User: How does a small protein grip a mostly helical surface where greasy side chains lie among charged ones? The target is a VTC domain-containing protein, and the binder is a 64-residue minibinder.

Target: MNEKGRHEHKIYVNTSDFMQLSAKLKYIAKPDENVLEDGGYKIRSLYFDNYTDKAVVEKLSGQSKREKFRLRYYNDDTSFIRLERKSKANRLCYKESAVITAEQCESLLLGNYDCLKLPDSPLLMELYTKIRYQNLRPKNIVDYRREAYTYHAGNVRITFDSNIRTSNSVVGFLNPALTTIPAANAIIMEIKYDGFLPDIIRDILQIGSRNQTEFSKYVVARLV

Starting binder: SLFEELLAFYREEAPKMTDKQLEAYLEYSRKHYGGSEEDLLQFRAAKQVYDEIRAQWKREGKSR

Folding the sequences together gives this model.
């Protein structure tokens, strides 16, 4: 079942801001449990969209209800791939996920969708029906590096996403040697939380003095 | 039509599901359709077929 919606802020930060903010966060917050020894991890995502680019249009037009589907895995580890449905409704962000095997993913990338017809997994069934009947297709790969911090009060998660790269060669999704190109030369700080954001976090990150953005890695990658 | 294609799909797939699986899928679909006309048709087609199958199961004593 889908969890409660979460608040999300996205803020451009420069290298100096990133260094200052990450140093402060190391004193008051915990590194994400999934962070590797080098302090971060690589994320590869494959985004779906239909032939009318519905997800791009919904984002660019600022629609209050919007959704997108993606496959995602970490640190080139194809033994654990997630299908995710990200949605936004009335300023809250929602995520639903299911596990997909590398074999299922490879079949999907070759145009064989029957492996998704699994009654026990509503999300996989939803993806299958949208592929079959609404022309949803893999469109684009986005790679980036993430550093993440958590704070207990408010269930806060703070991430810094950098080195954002892209490829339109979606059949190469599982290939660690896939050639990518830069998609954005920015560091994006994302802040996600339940209910409230503790004042100590709000003050340290200086959220009140920063310009929030509607940055979308997928949309930016599609426009390159 | 898209609605007729969706009915055919659900008529093929729903008999393969238990009552519990059908309930879970309908509740998921109701909560998660994106509000588009296509998503609404998809939900309506699934609901129509699943309601028919549940009625048949009730008459035959196959519920749950």
């Amino acid at each position: 079942m889908n969890e409660k919606g979460r608040h999300e802020h996205k803020i451009y930060v420069n290298t100096s801001d990133f260094m200052q903010l990450s140093a402060k966060l190391k004193y008051i917050a915990k590194p994400d449990e999934n962070v590797l020894e080098d302090g971060g991890y690589k994320i590869r995502s494959l985004y779906f969209d239909n032939y009318t680019d519905k997800a791009v249009v919904e984002k660019l037009s600022g629609q209050s209800k919007r959704e997108k589907f993606r496959l995602r895995y970490y640190n080139d580890d194809t033994s654990f791939i997630r299908l995710e449905r990200k949605s936004k409704a009335n300023r809250l962000c929602y995520k639903e996920s299911a596990v997909i095997t590398a074999e299922q993913c490879e079949s999907l990338l070759l145009g064989n969708y029957d492996c998704l017809k699994l009654p026990d997994s509503p999300l996989l069934m939803e993806l299958y029906t949208k592929i079959r009947y609404q022309n949803l297709r893999p469109k684009n790969i986005v790679d980036y590096r993430r550093e993440a911090y958590t704070y207990h009060a408010g269930n806060v998660r703070i991430t810094f996403d950098s080195n954002i790269r892209t490829s339109n060669s979606v059949v190469g999704f599982l290939n660690p040697a896939l050639t990518t190109i830069p998609a954005a030369n920015a560091i994006i700080m994302e802040i996600k939380y339940d209910g409230f954001l503790p004042d100590i976090i709000r003050d340290i990150l200086q959220i009140g003095s920063r310009n929030q953005t509607e940055f979308s890695k997928y949309v930016v990658a599609r426009l390159v | 039509s898209l609605f007729e294609e969706l009915l055919a799909f659900y008529r093929e797939e729903a008999p393969k599901m238990t009552d519990k699986q059908l309930e879970a899928y309908l509740e998921y679909s109701r909560k998660h359709y994106g509000g588009s006309e296509e998503d609404l048709l998809q939900f309506r087609a699934a609901k129509q077929v699943y309601d028919e199958i549940r009625a048949q199961w009730k008459r035959e004593g196959k519920s749950r």

Advisor: It has to cover nonpolar surface while accommodating the charges nearby. All structures and binding outcomes here are computed, not measured.

User: The first step is F9S. Binder Phe9, in helix 1, rests against target Met125, Tyr128, Thr129 and Tyr133. Does serine strengthen binding?

Advisor: No, predicted binding weakens, so the start remains the working design. The variant cannot be placed reliably, but serine presumably leaves this broad patch uncovered.

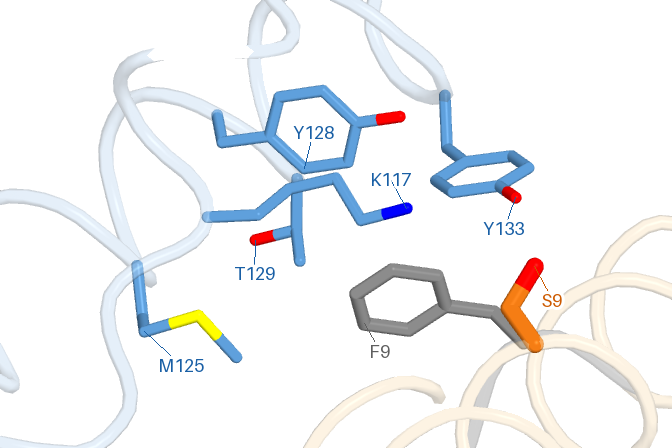
F9S overlaid on the earlier pose, with the old side chain gray, the new one orange, and target Lys117, Met125, Tyr128, Thr129 and Tyr133 blue. In every panel, a dashed line is a polar contact in that particular model; the discussion ignores those that don't recur across predictions.

User: Binder Gln42, in helix 3, hydrogen-bonds to target Thr129 and Gln134. Would you expect Q42T to destabilise the complex?

Advisor: No, the complex is predicted to be greatly stabilised, and Q42T joins the working design. Threonine only grazes those residues, but binder Phe9 now reaches target Lys117, binder Tyr33 meets target Glu126, and binder Lys16 loses its close approach to the like-charged Lys117. A shorter side chain may let the surfaces settle together.

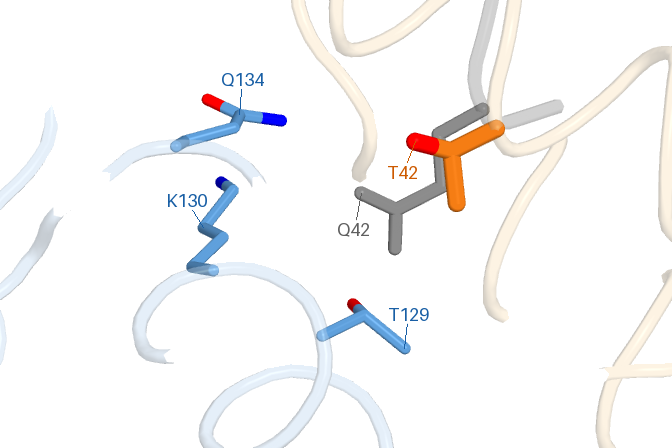
Q42T beside target Thr129, Lys130 and Gln134.

User: Binder Met17, in a loop, touches target Pro119. Claim: M17E makes a better binder. Agree or disagree?

Advisor: Disagree; it is predicted to bind worse. Glutamate still touches Pro119, but a carboxylate probably suits that nonpolar ring less than methionine does.

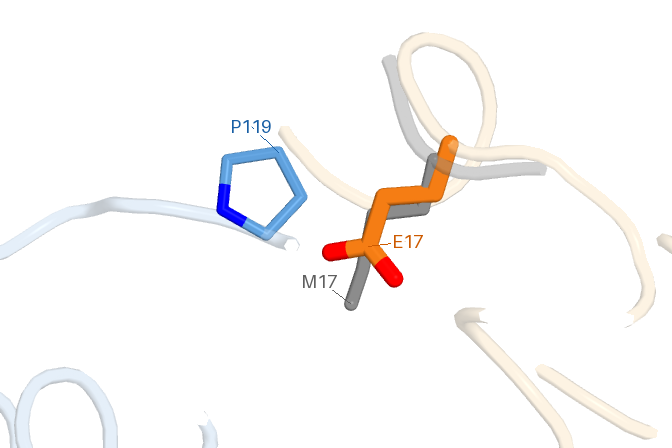
M17E beside target Pro119.

User: Binder Ser29, in helix 2, has no consistent target contact. Does S29A bring about stronger binding?

Advisor: Yes, stronger binding is predicted, and the substitution is kept. Alanine has no consistent contact either; its preference for helices may steady this segment.

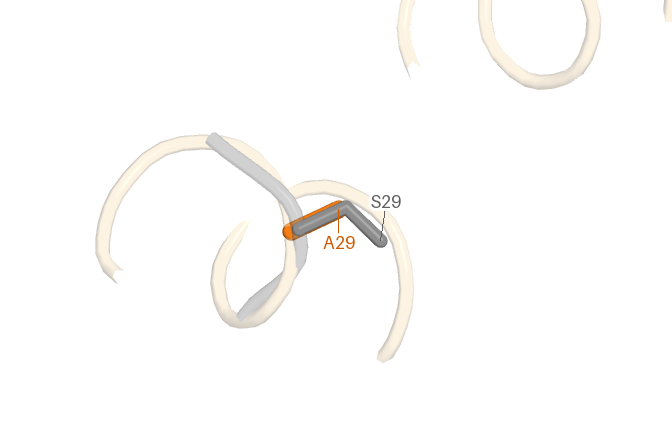
S29A, with no target residue near enough to draw.

User: Binder Tyr25, in helix 2, lies against target Pro122 and Met125. Would you expect Y25V to destabilise the complex?

Advisor: Yes, modelled stability falls. Valine merely brushes target Pro119 and Pro122, and binder Glu13 loses its packing against target Lys117. Valine seems too short to replace the ring.

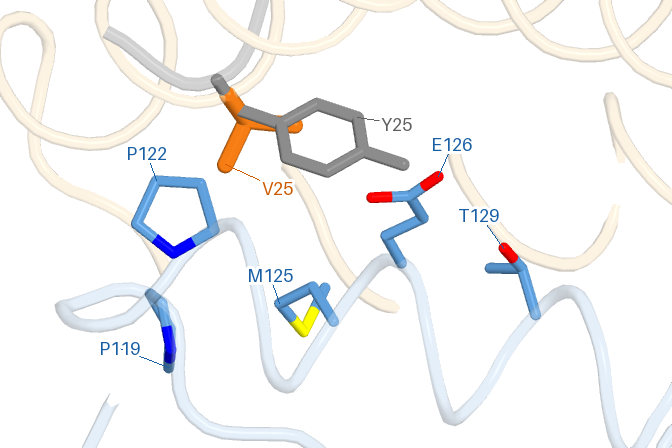
Y25V with target Pro119, Pro122 and Met125.

User: Binder Ala14, in helix 1, makes no lasting target contact. Claim: A14F improves binding. Agree or disagree?

Advisor: Agree, predicted binding is far better, and A14F is carried forward. Phe14 also stays off the target, while binder Tyr33 gains contact with target Lys130. The ring might improve the binder's internal packing, though the contacts do not establish that.

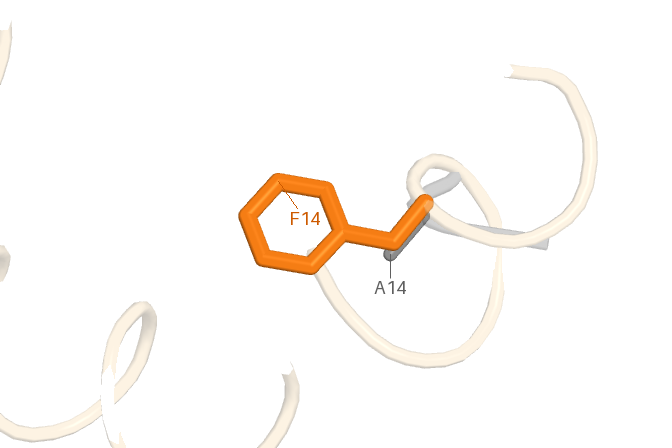
A14F, with no target residue close enough to show.

User: Binder Gln21, in helix 2, leans on target Pro119. Does Q21I strengthen binding?

Advisor: No, computed binding weakens sharply. Isoleucine touches target Pro119 and Asp120, and binder His32 loses its hydrogen bond to target Glu96. Covering aspartate with a group that cannot hydrogen-bond may be costly.

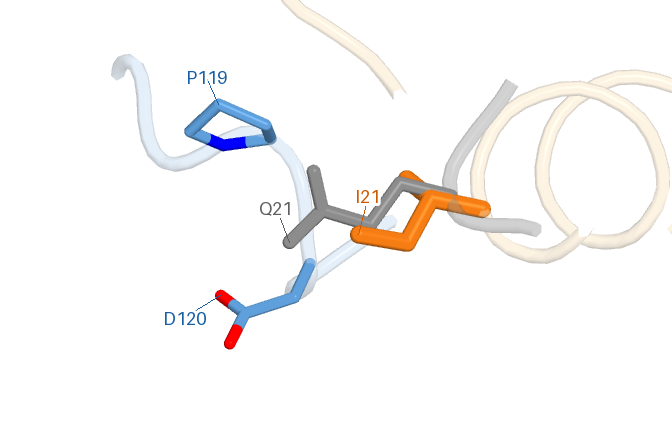
Q21I beside target Pro119 and Asp120.

User: Binder Tyr33, in a loop, contacts target Glu126 and Lys130 and hydrogen-bonds to Thr129. Would Y33N destabilise the complex?

Advisor: Yes, that is the prediction. Asparagine holds no steady contact, and binder His32 loses its backbone hydrogen bond to target Arg85 and its packing against Glu96. A new hydrogen bond from binder Gln21 to target Asp120 apparently cannot make up for tyrosine's reach.

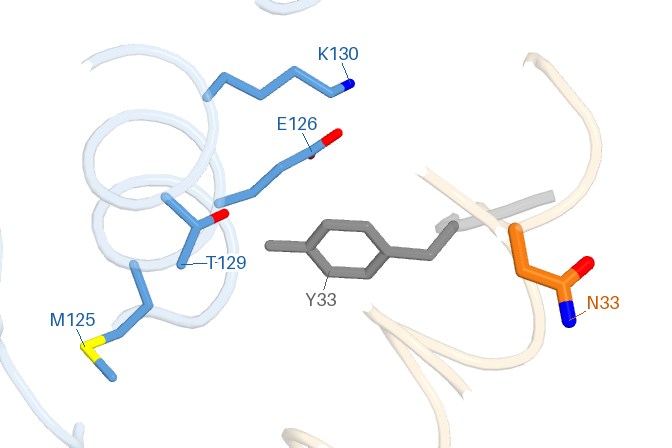
Y33N with target Glu126, Thr129 and Lys130.

User: Back to binder Tyr25, against target Pro122 and Met125. Claim: Y25I beats the working design. Agree or disagree?

Advisor: Disagree; it is predicted to bind far worse. Isoleucine only skims target Pro119 and Pro122. Binder Gln21 gains the Asp120 bond, but binder His32 and Tyr33 lose hydrogen bonds to target Glu96 and Thr129, respectively. As with valine, a branched aliphatic group seems unable to span the ring's footprint.

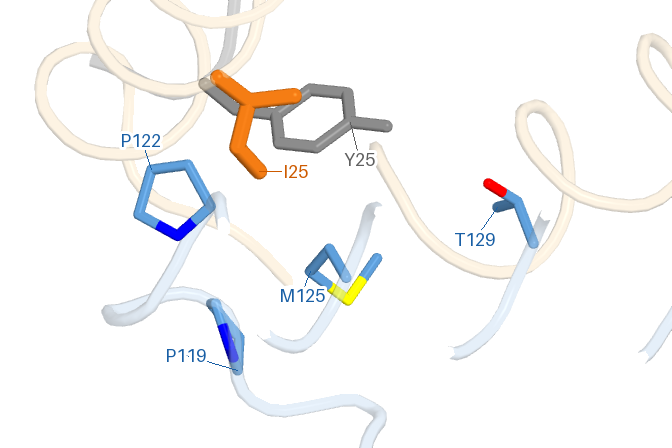
Y25I with target Pro119, Pro122, Met125 and Thr129.

User: Binder Glu38, in helix 3, touches target Gln134. Does E38A bring about stronger binding?

Advisor: No; predicted binding roughly matches the working design, which keeps Glu38. Alanine still touches Gln134, suggesting that the carboxylate adds little.

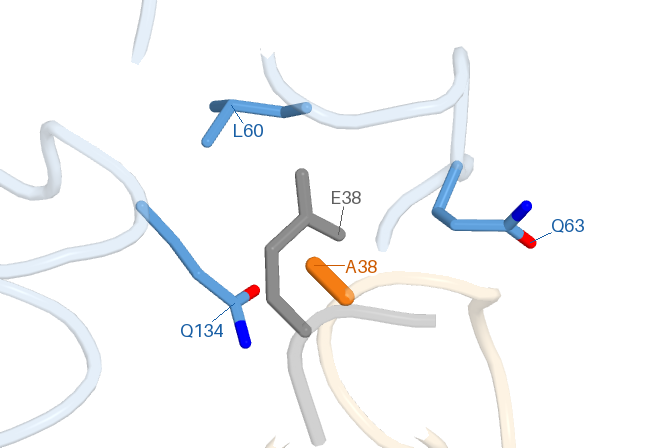
E38A with target Leu60, Gln63 and Gln134.

User: Binder His32, in helix 2, sits against target Arg85 and Glu96, with a backbone hydrogen bond to the first and a hydrogen bond to the second. Would you expect H32Q to destabilise the complex?

Advisor: Yes, a less stable complex is expected. Glutamine keeps the Arg85 contacts and adds a hydrogen bond there, while binder Gln21 bonds to target Asp120. Losing Glu96 probably outweighs those gains.

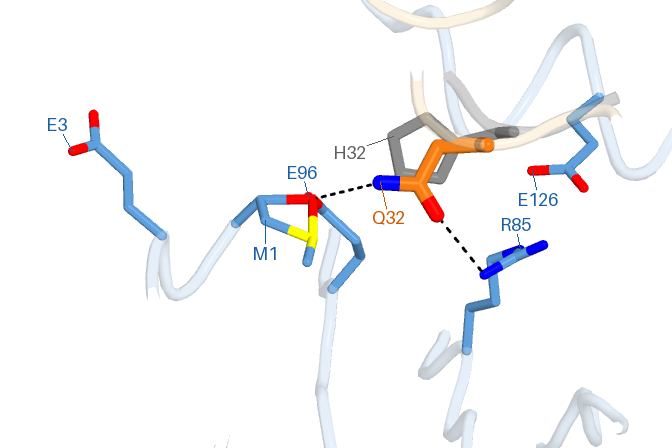
H32Q with target Arg85, Glu96 and Glu126.

User: Binder Leu6, in helix 1, presses against target Tyr133. Claim: L6A is a better binder. Agree or disagree?

Advisor: Disagree; modelled binding is worse. Alanine loses the contact, presumably because a methyl group cannot reach the ring.

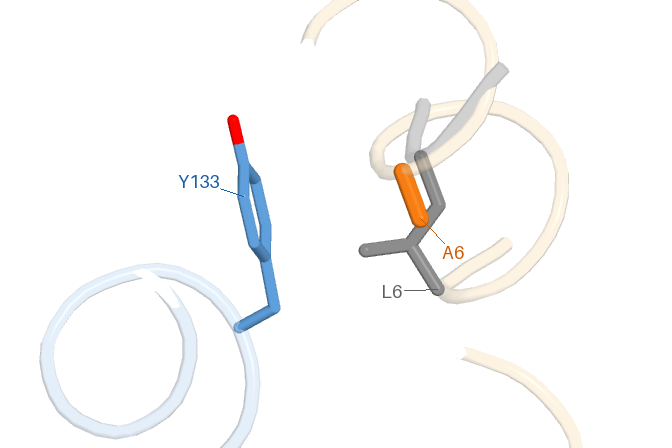
L6A beside target Tyr133.

User: Binder Asp39, in helix 3, forms a salt bridge with target Lys130 and a hydrogen bond with Gln134, but lies near the target's negative Glu67. Does D39S strengthen binding?

Advisor: No, predicted binding weakens greatly. Serine keeps only the Gln134 bond, and binder Tyr33 loses target Thr129 and Lys130, although binder Gln21 gains the Asp120 bond. The salt bridge likely matters more than the repulsion, perhaps by positioning Lys130 against the tyrosine.

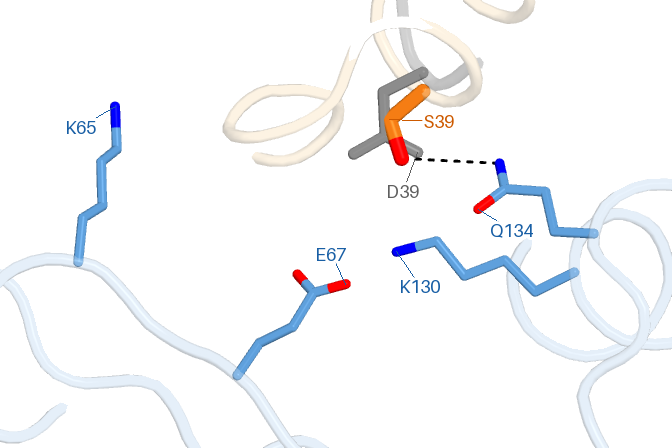
D39S with target Glu67, Lys130 and Gln134.

User: Binder Lys58, in helix 3, has no regular target partner. Would you expect K58R to destabilise the complex?

Advisor: No, computed stability stays about the same, and Lys58 is retained. Arginine also lacks a partner and preserves the charge, which probably explains the similarity.

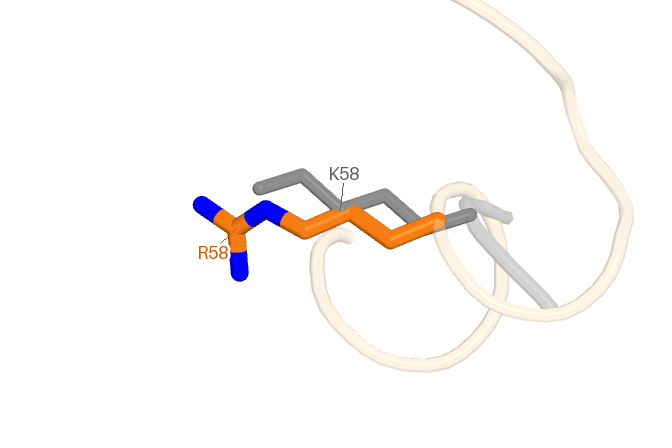
K58R, with no target residue within drawing range.

User: Binder Glu38 again, next to target Gln134. Claim: E38L binds better. Agree or disagree?

Advisor: Disagree; it is predicted to be about equal, so glutamate stays. Leucine touches Gln134 as alanine does, suggesting that this contact is undemanding about size and charge.

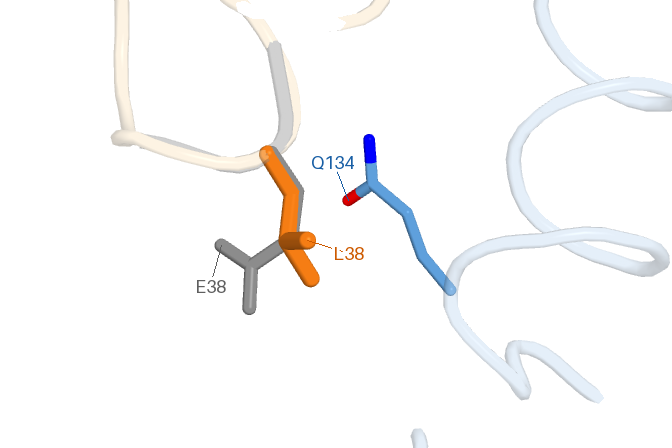
E38L beside target Gln134.

User: Binder Tyr28, in helix 2, covers target Pro122, Leu123 and Glu126 and hydrogen-bonds to that glutamate. Does Y28E bring about stronger binding?

Advisor: No, predicted binding is far weaker. Glutamate touches target Pro122 and forms a salt bridge with Arg85, but sits near the target's acidic Glu96 and Glu126. The binder shifts, and its His32 loses Glu96 and the backbone bond to Arg85. Repulsion probably compounds the loss of the ring.

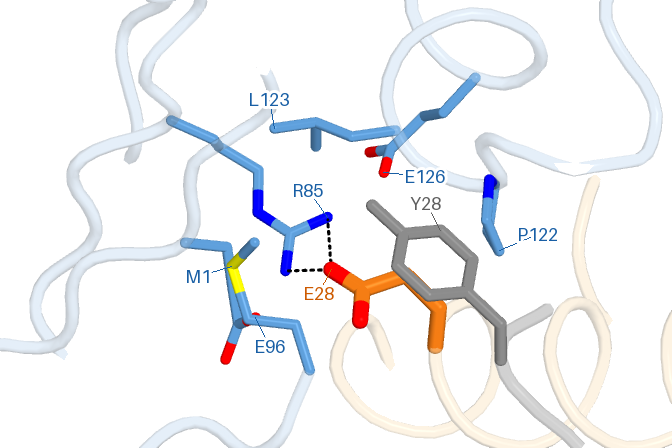
Y28E with target Arg85, Glu96, Pro122, Leu123 and Glu126.

User: Would you expect Y28N, replacing the same ring with a neutral amide, to destabilise the complex?

Advisor: Yes, severely, according to the prediction. Asparagine keeps target Pro122 and the Glu126 hydrogen bond but loses Leu123. Binder His32 and Tyr33 also lose contacts, while binder Gln21 gains the Asp120 bond. Since neutral and charged replacements both fare badly, the ring's packing seems to be what counts.

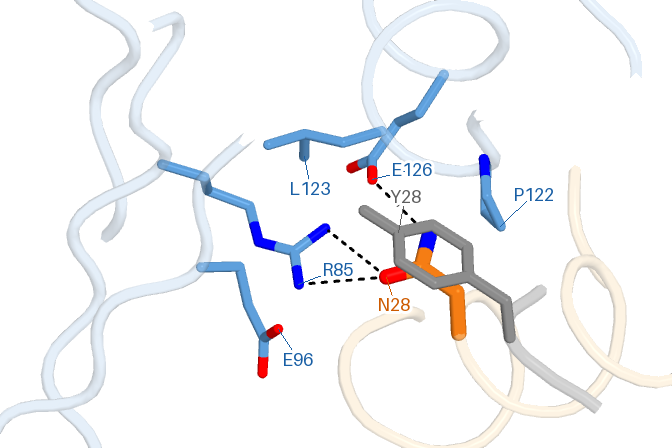
Y28N with target Pro122, Leu123 and Glu126.

User: Which design ranks best overall, and what does this target want?

Advisor: The design carrying Q42T, S29A and A14F, which is predicted to bind far better than the start and has a confidently modelled interface.

Final binder: SLFEELLAFYREEFPKMTDKQLEAYLEYARKHYGGSEEDLLTFRAAKQVYDEIRAQWKREGKSR

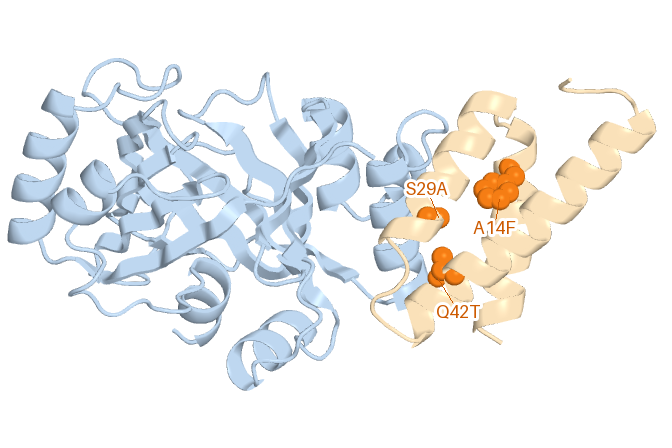
The whole final complex, target pale blue and binder pale orange, with the side chains from A14F, S29A and Q42T as orange spheres.

The predictions favor aromatic binder residues along the target's helical face: Phe9 over Met125, Tyr128, Thr129 and Tyr133; Tyr25 over Pro122 and Met125; Tyr28 over Pro122, Leu123 and Glu126; and Tyr33 against Glu126, Thr129 and Lys130. Nonpolar binder Leu6 and Met17 suit target Tyr133 and Pro119, respectively.

Around them, the predictions favor binder Asp39 paired with target Lys130, binder His32 spanning target Arg85 and Glu96, and polar Gln21 near target Asp120. Binder Thr42, Ala29 and Phe14 appear to help indirectly, while positions 38 and 58 tolerate the substitutions tried. The changes to avoid are shrinking the interface rings or Leu6, placing a negative charge at 17 or 28, putting isoleucine at 21, and giving up the salt bridge at 39.